The target is a thioesterase from Hyphomicrobiales.

Target sequence: MSKHPEPVVTAEELEDYIVREFSQAFRDGKVYHIEDLGPGFLTLRLDTNHTHLRPGGTVSGPTLFTLADLAAYYAIMAHIGLKGLSVTTSIHLDFMRKAAPGPLYATCTLLKLGKRLVVTSVAIKDAEDDLIAHGSLTYSIPPR

Starting nanobody, numbered sequentially along the chain: EVQLVESGGGLVQAGGSLRLSCVASGITVSSSTLAWYRQPPGNERDWVATITRRNIYYADSVKGRFTVSRDNAKNTLYLQMNSLEPEDTATYYCWDFSSEIWGQGTLVTVSS

Here is the predicted structure of the unmutated complex.
Amino acid sequence: MSKHPEPVVTAEELEDYIVREFSQAFRDGKVYHIEDLGPGFLTLRLDTNHTHLRPGGTVSGPTLFTLADLAAYYAIMAHIGLKGLSVTTSIHLDFMRKAAPGPLYATCTLLKLGKRLVVTSVAIKDAEDDLIAHGSLTYSIPPR
Amino acid sequence: EVQLVESGGGLVQAGGSLRLSCVASGITVSSSTLAWYRQPPGNERDWVATITRRNIYYADSVKGRFTVSRDNAKNTLYLQMNSLEPEDTATYYCWDFSSEIWGQGTLVTVSS
């Protein structure tokens, strides 16, 4: 059997839902964009601005955590349906390289899509394809 | 070891143009990731643009008006600023990603 579930919504449907249901997340502009969506994965692009940076000029750790968390959240909804009820239960993220301002790409891969537990892997890369951060994220999802 | 020296700032009327230079030593501009930042009076530093070996990225506020370029022979990074607005008034800084070193800055004042 395939270990790659098919998306149940299009990227456009998911983005429309997110904008509608989470409009306060875009108070500083729409900076998150779905770059790619396919079986068992989603790539989320962040277009960084000044709110995402450390005083030293590089992208902050909290920004990378948020990007990873959102990439997994989007990936899960793309594969189980537009229900905004998934809850993060753990995040482990290793920071491997600093990142300059510019676009960042978080690819979330669904490792286990169970009835109540989702296990994911997230890799964040910059526009030069250098690995910035990598980790695992787990989510509790509502019964379907 | 890494030094960045900005120049070209000054007073300009709104709608005008100005080119800033950043002369680098201790790094090679053509193979470095560099950025321009600006600090408006009384405010935090704000990102303007990043140039990598392959690509250039701009903040939304400057897209279409500002252009980054470099001259490898002079080891110099440029910021061409067109259609300047009073909101562009700031001290402009060149920044090296690898060393996280800042230049001293050059003041740009845009009058109405």

Every structure and effect described here is a computed prediction, not a measurement.

The first trial makes F97->I in the binder's CDR3. F97 rests against target T58, K98, A99 and A100, and its backbone hydrogen-bonds to K98. This binder is predicted to bind more strongly than the starting design. I97 keeps the hydrogen bond and all the packing except that with T58, while binder W95 gains contact with target A100. A side chain smaller than the phenyl ring may let the loop settle more closely. The mutant becomes the template for the next trial.

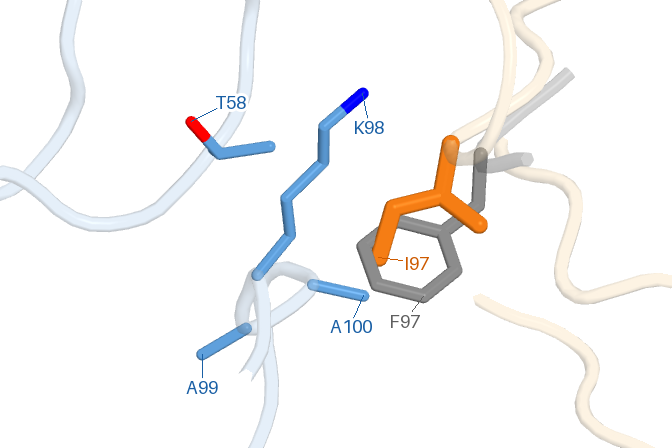
F97->I beside target T58, K98, A99 and A100, with the old side chain gray, the new one orange and the target's residues blue. In every panel, a dashed line is a polar contact in that particular model; some don't hold up in repeat predictions, and the text doesn't count them.

Consider T50->I in CDR2, where the threonine hydrogen-bonds to the backbone of target P101. The mutation tends to worsen predicted binding. I50 lies against P101 with no hydrogen bond, and binder W47 loses contact with target G102, although small contacts form elsewhere. A bulkier branched side chain may fit this spot awkwardly. The template keeps T50.

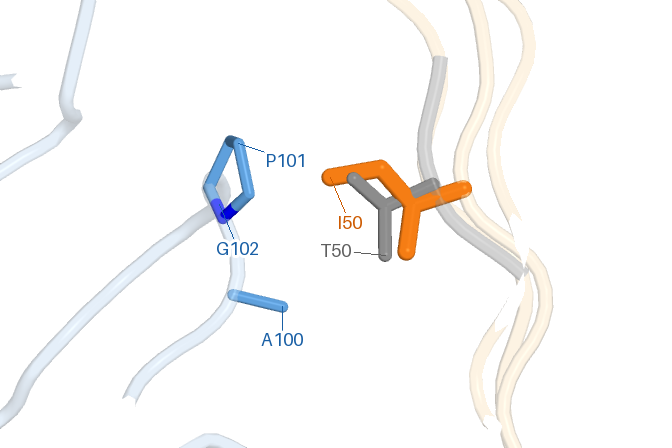
T50->I near target A100, P101 and G102.

The next trial is W95->T in CDR3. The tryptophan hydrogen-bonds to the backbone of target G56 and covers G57, T58, A100 and P101. According to the prediction, the mutation greatly decreases binding, and the binder can no longer be placed on the target with confidence. Threonine is probably too small to replace a ring that spans two target loops. W95 stays.

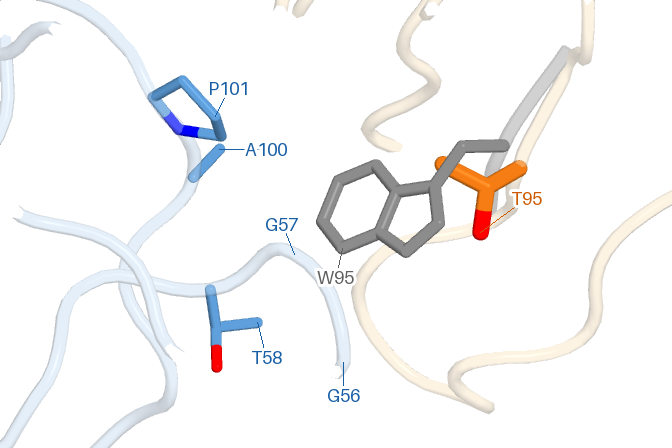
W95->T among target G56, G57, T58, A100 and P101.

In CDR2, binder T52 touches target E128 and hydrogen-bonds to it. Where T52->D is made, predicted affinity is preserved. D52 still touches E128 but puts a negative charge near both that residue and target D126. Binder R53 gains contact with E128, which may offset the expected repulsion. The template is unchanged.

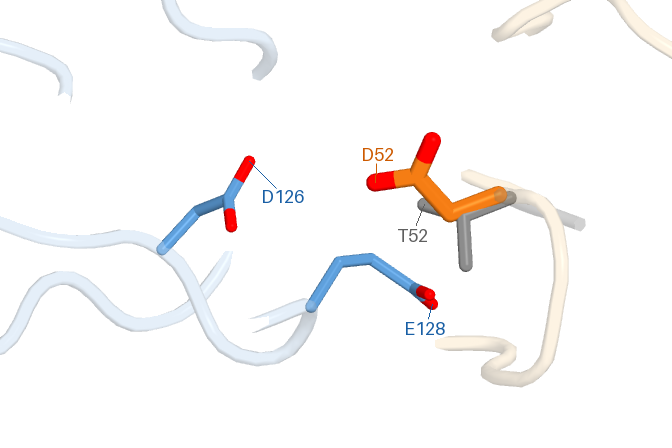
T52->D near target D126 and E128.

T50->W is evaluated next, again replacing the threonine that bonds to the backbone of target P101. This binder is predicted to bind far more weakly than the template, and no reliable arrangement of the complex emerges. The likely cause is that a large, rigid indole has too little room here. The mutation is dropped.

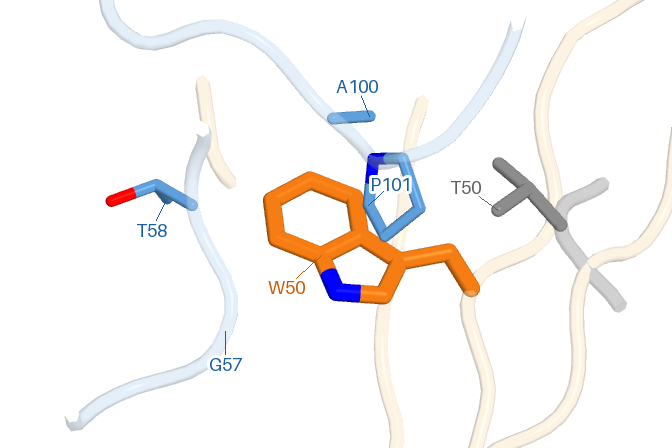
T50->W near target G57, T58, A100 and P101.

Consider T50->S, which removes a methyl group from that same threonine but retains the hydroxyl that meets target P101. It tends to worsen modelled binding. S50 still makes the hydrogen bond, and binder Y37 and E100 even add contacts with target G57 and K98, respectively, so the contacts do not explain the loss. The bond alone is apparently not enough, and T50 remains.

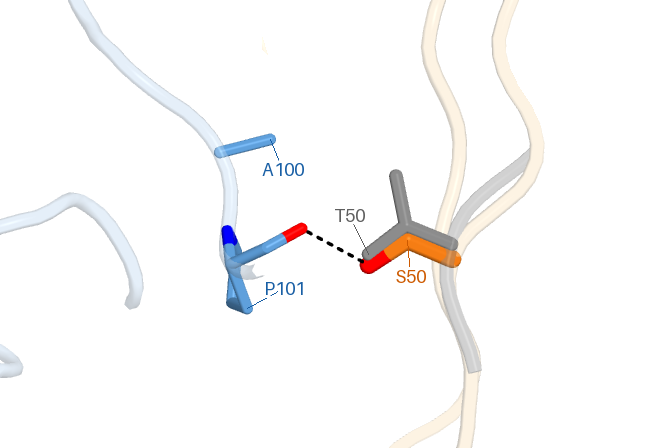
T50->S beside target A100 and P101.

The following trial, I97->N, replaces the isoleucine that packs against target K98, A99 and A100 and bonds through its backbone to K98. According to the prediction, binding is essentially unaffected. N97 retains only the contact with A100, while binder E100 gains one with target K98. The position seems to accept a compact polar residue as readily as a compact hydrophobic one. The template keeps I97.

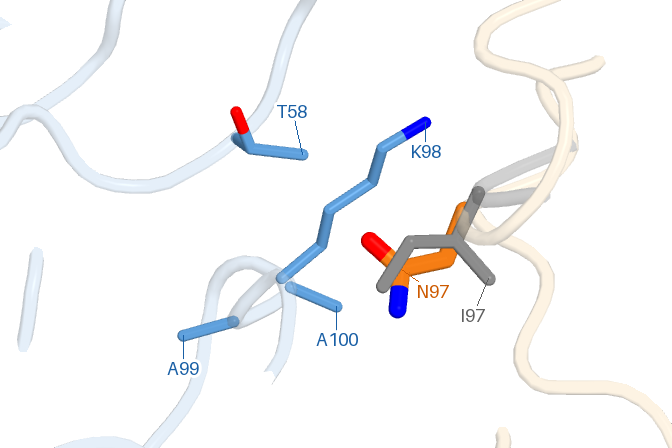
I97->N beside target T58, K98, A99 and A100.

Binder S98, also in CDR3, meets the target through a backbone hydrogen bond to K98. Where S98->R is made, computed affinity holds steady. R98 makes the same bond and adds nothing. A main-chain interaction can survive a change of side chain, which probably explains the tolerance. S98 is retained.

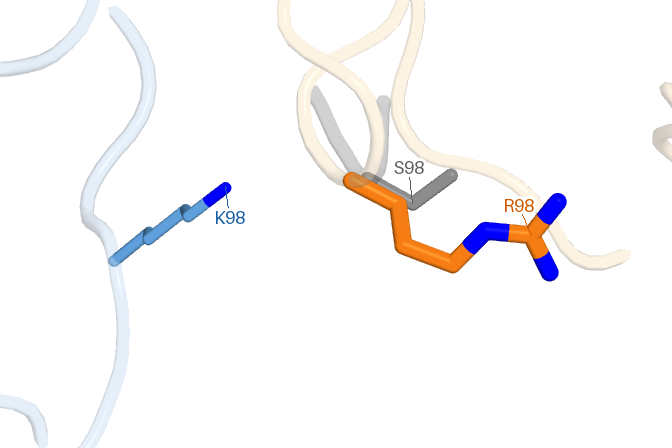
S98->R next to target K98.

T52->K is evaluated next, at the threonine that touches and hydrogen-bonds to target E128. This binder is predicted to bind more strongly than the template. K52 stays against E128 and forms salt bridges with target D126 and D130. Elsewhere, binder D46 gains a hydrogen bond to target H50, and a little CDR3 packing is lost. The long, positively charged lysine appears well matched to this cluster of carboxylates. K52 joins I97 in the template.

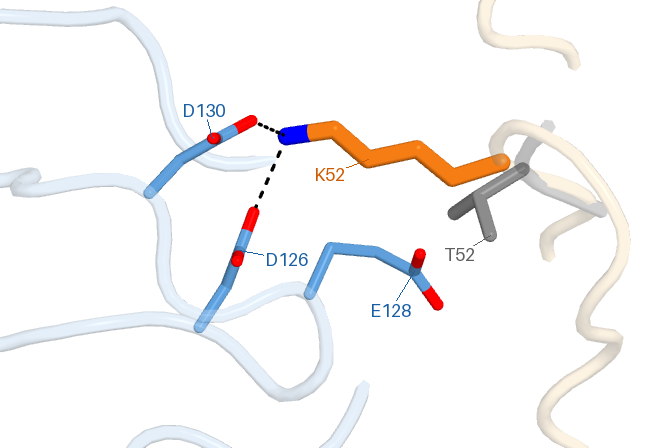
T52->K near target D126, E128 and D130.

Consider T50->M, which replaces the threonine bonded to the backbone of target P101, now in a binder carrying K52. The mutation tends to improve predicted binding. M50 gives up the hydrogen bond and packs against target A100. The framework contacts shift too: binder E44 reaches target H50, and binder D46 touches N49 and bonds to the backbone of H50 in place of its earlier bond to that residue.

Methionine is unbranched and flexible, so it may fill a space that serine leaves empty and that isoleucine and tryptophan fit poorly. Those three were tried without K52, however, so the comparison is imperfect. M50 is carried forward.

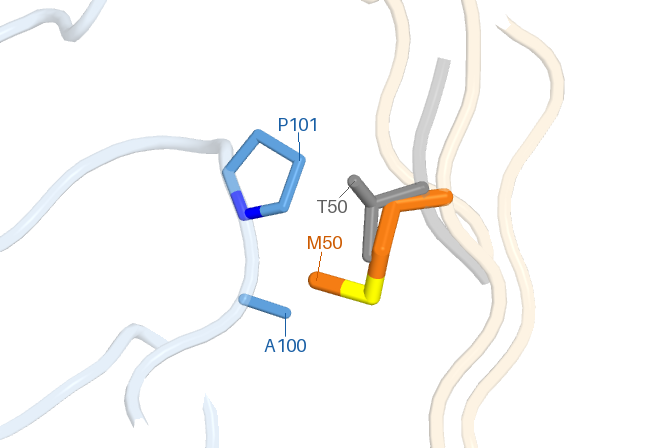
T50->M beside target A100 and P101.

The next trial is Y57->N in CDR2. In the template, the tyrosine lies against target A127 and E128 and hydrogen-bonds to E128. According to the prediction, the mutation leaves binding about where it was. N57 touches target P103 instead, while binder R53 and N55 make new contacts with E128. These neighbors may compensate for the missing ring. The template keeps Y57.

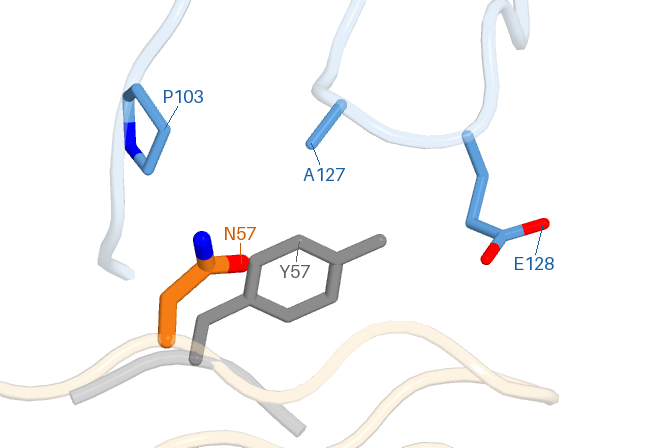
Y57->N near target P103, A127 and E128.

Binder E100, in CDR3, forms salt bridges with target R54 and K98 and touches G56 and T58. Where E100->N is made, predicted affinity falls steeply, and the binder's position on the target becomes uncertain. Asparagine is both shorter and neutral, so it probably cannot hold the two basic side chains together as glutamate does. E100 stays.

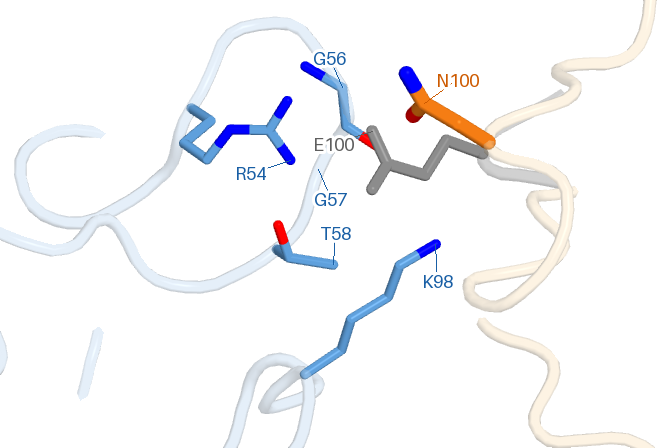
E100->N, with the variant laid onto the template's pose, near target R54, G56, G57, T58 and K98.

R53->K is evaluated next, replacing a CDR2 arginine that forms salt bridges with target E128 and D130. This binder is predicted to bind about as strongly as the template. K53 keeps the bridge to D130 and rests against E128. Conserving the positive charge seems to be sufficient beside this acidic loop. R53 is retained.

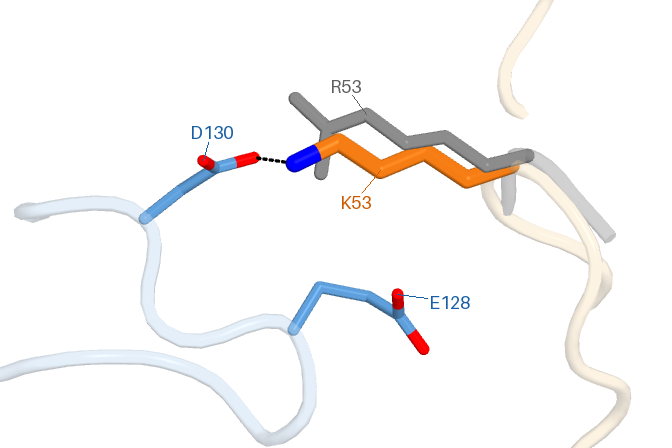
R53->K beside target E128 and D130.

Consider I97->L. In the current template, the isoleucine packs against target T58, K98 and A100, with its backbone bonded to K98. The mutation tends to leave predicted binding alone. L97 touches K98 and A100 but loses T58 and the hydrogen bond, and binder E100 loses contact with target G56. As with asparagine, the exact contacts seem to matter little for a side chain of moderate size. The template keeps I97.

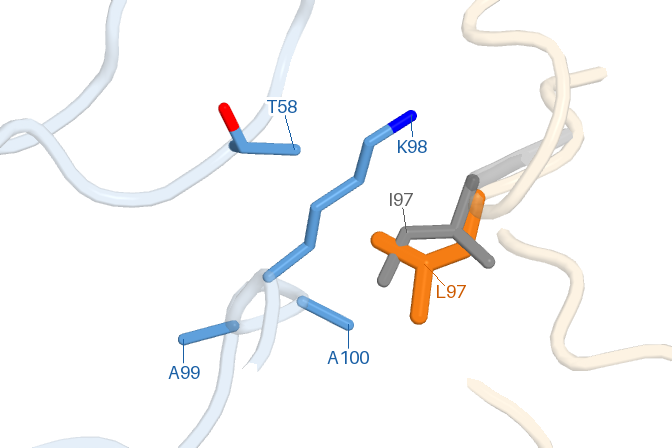
I97->L beside target T58, K98, A99 and A100.

Y57->D revisits the tyrosine that covers target A127 and E128 and hydrogen-bonds to the latter. According to the prediction, it sharply decreases binding. D57 touches only target P103. Although the backbones of binder R53 and R54 gain bonds to E128, binder K52 loses its salt bridge to D130 and binder N55 its bond to E128. Since the similarly sized asparagine is tolerated, the negative charge is the probable cause, disturbing the network around the acidic loop. The mutation is discarded.

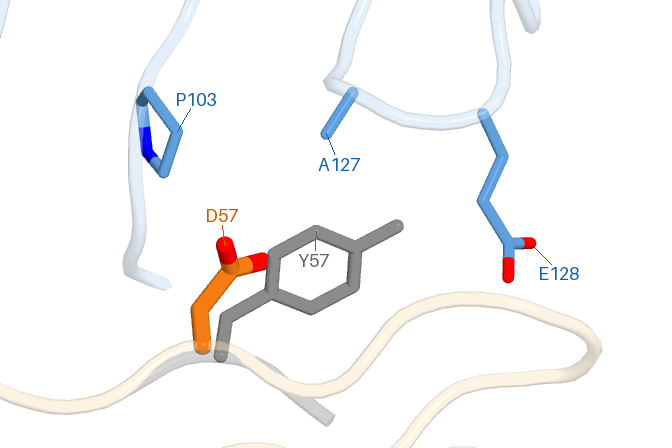
Y57->D near target P103, A127 and E128.

Binder K52 bridges target D126 and D130 and lies against E128. Where K52->N is made, computed affinity drops markedly. N52 keeps only the contact with E128, and binder N55 loses its hold on that residue. New backbone bonds from binder R53 and R54 to E128 evidently do not make up the difference. Together with the earlier gain from lysine, this suggests that a long, positive side chain is what this position rewards. K52 stays.

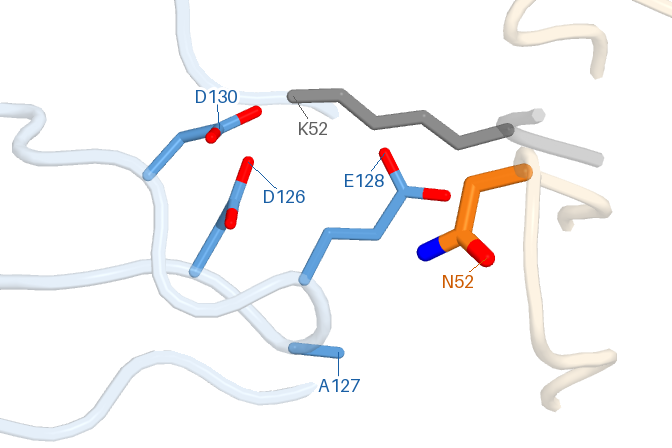
K52->N near target D126, A127, E128 and D130.

Y57->H is evaluated next, putting a smaller ring in place of the tyrosine that contacts target A127 and E128. This binder is predicted to bind about as well as the template. H57 preserves the hydrogen bond to E128 and touches target P103, while binder R53 trades its salt bridge with E128 for a bond to that residue's backbone. Like asparagine, histidine brings no negative charge, which may be why it is accepted. The template keeps Y57.

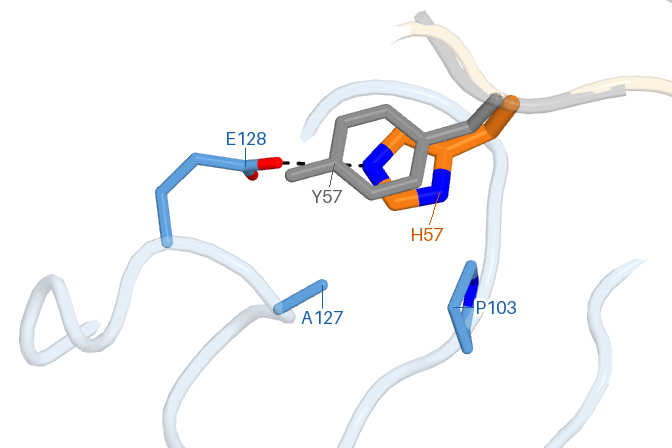
Y57->H near target P103, A127 and E128.

The best design overall carries T50->M + T52->K + F97->I. It is predicted to bind far more strongly than the starting nanobody, with a confidently modelled interface.

Final sequence: EVQLVESGGGLVQAGGSLRLSCVASGITVSSSTLAWYRQPPGNERDWVAMIKRRNIYYADSVKGRFTVSRDNAKNTLYLQMNSLEPEDTATYYCWDISSEIWGQGTLVTVSS

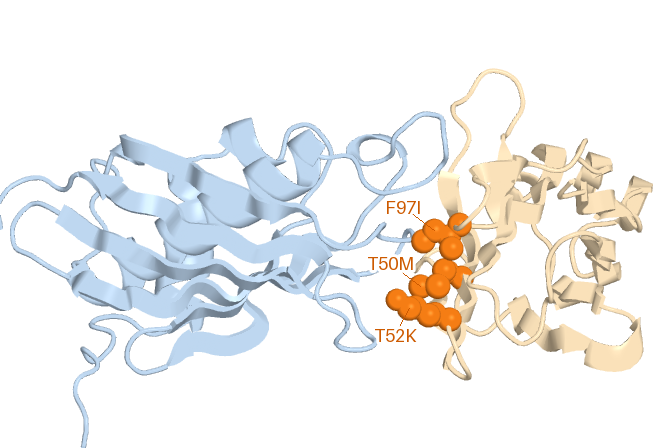
The whole final complex, with the target pale blue, the binder pale orange and the side chains that differ from the start shown as orange spheres.

Against this target, the predictions favor a binder that combines packing on surface loops with two regions of complementary charge. In CDR3, they favor a large aromatic residue at binder position 95, where tryptophan spans target G56 to T58, A100 and P101, and a glutamate at 100 to pair with target R54 and K98. Each was replaced only once, but neither replacement gave a confident complex. Position 97 does better with a medium-sized side chain than with phenylalanine, and position 98, which acts through its backbone, accepts serine or arginine.

In CDR2, the predictions favor positive charge facing target D126, E128 and D130, with lysine at binder position 52 and arginine or lysine at 53. Position 50 prefers flexible methionine against target A100, and position 57 accepts tyrosine, histidine or asparagine. Framework residues Y37, E44, D46, W47 and W102 complete the modelled interface, though none was varied. The changes to avoid are shrinking W95, replacing E100 or K52 with a short neutral residue, placing a negative charge at 57, and putting serine, isoleucine or especially tryptophan at 50.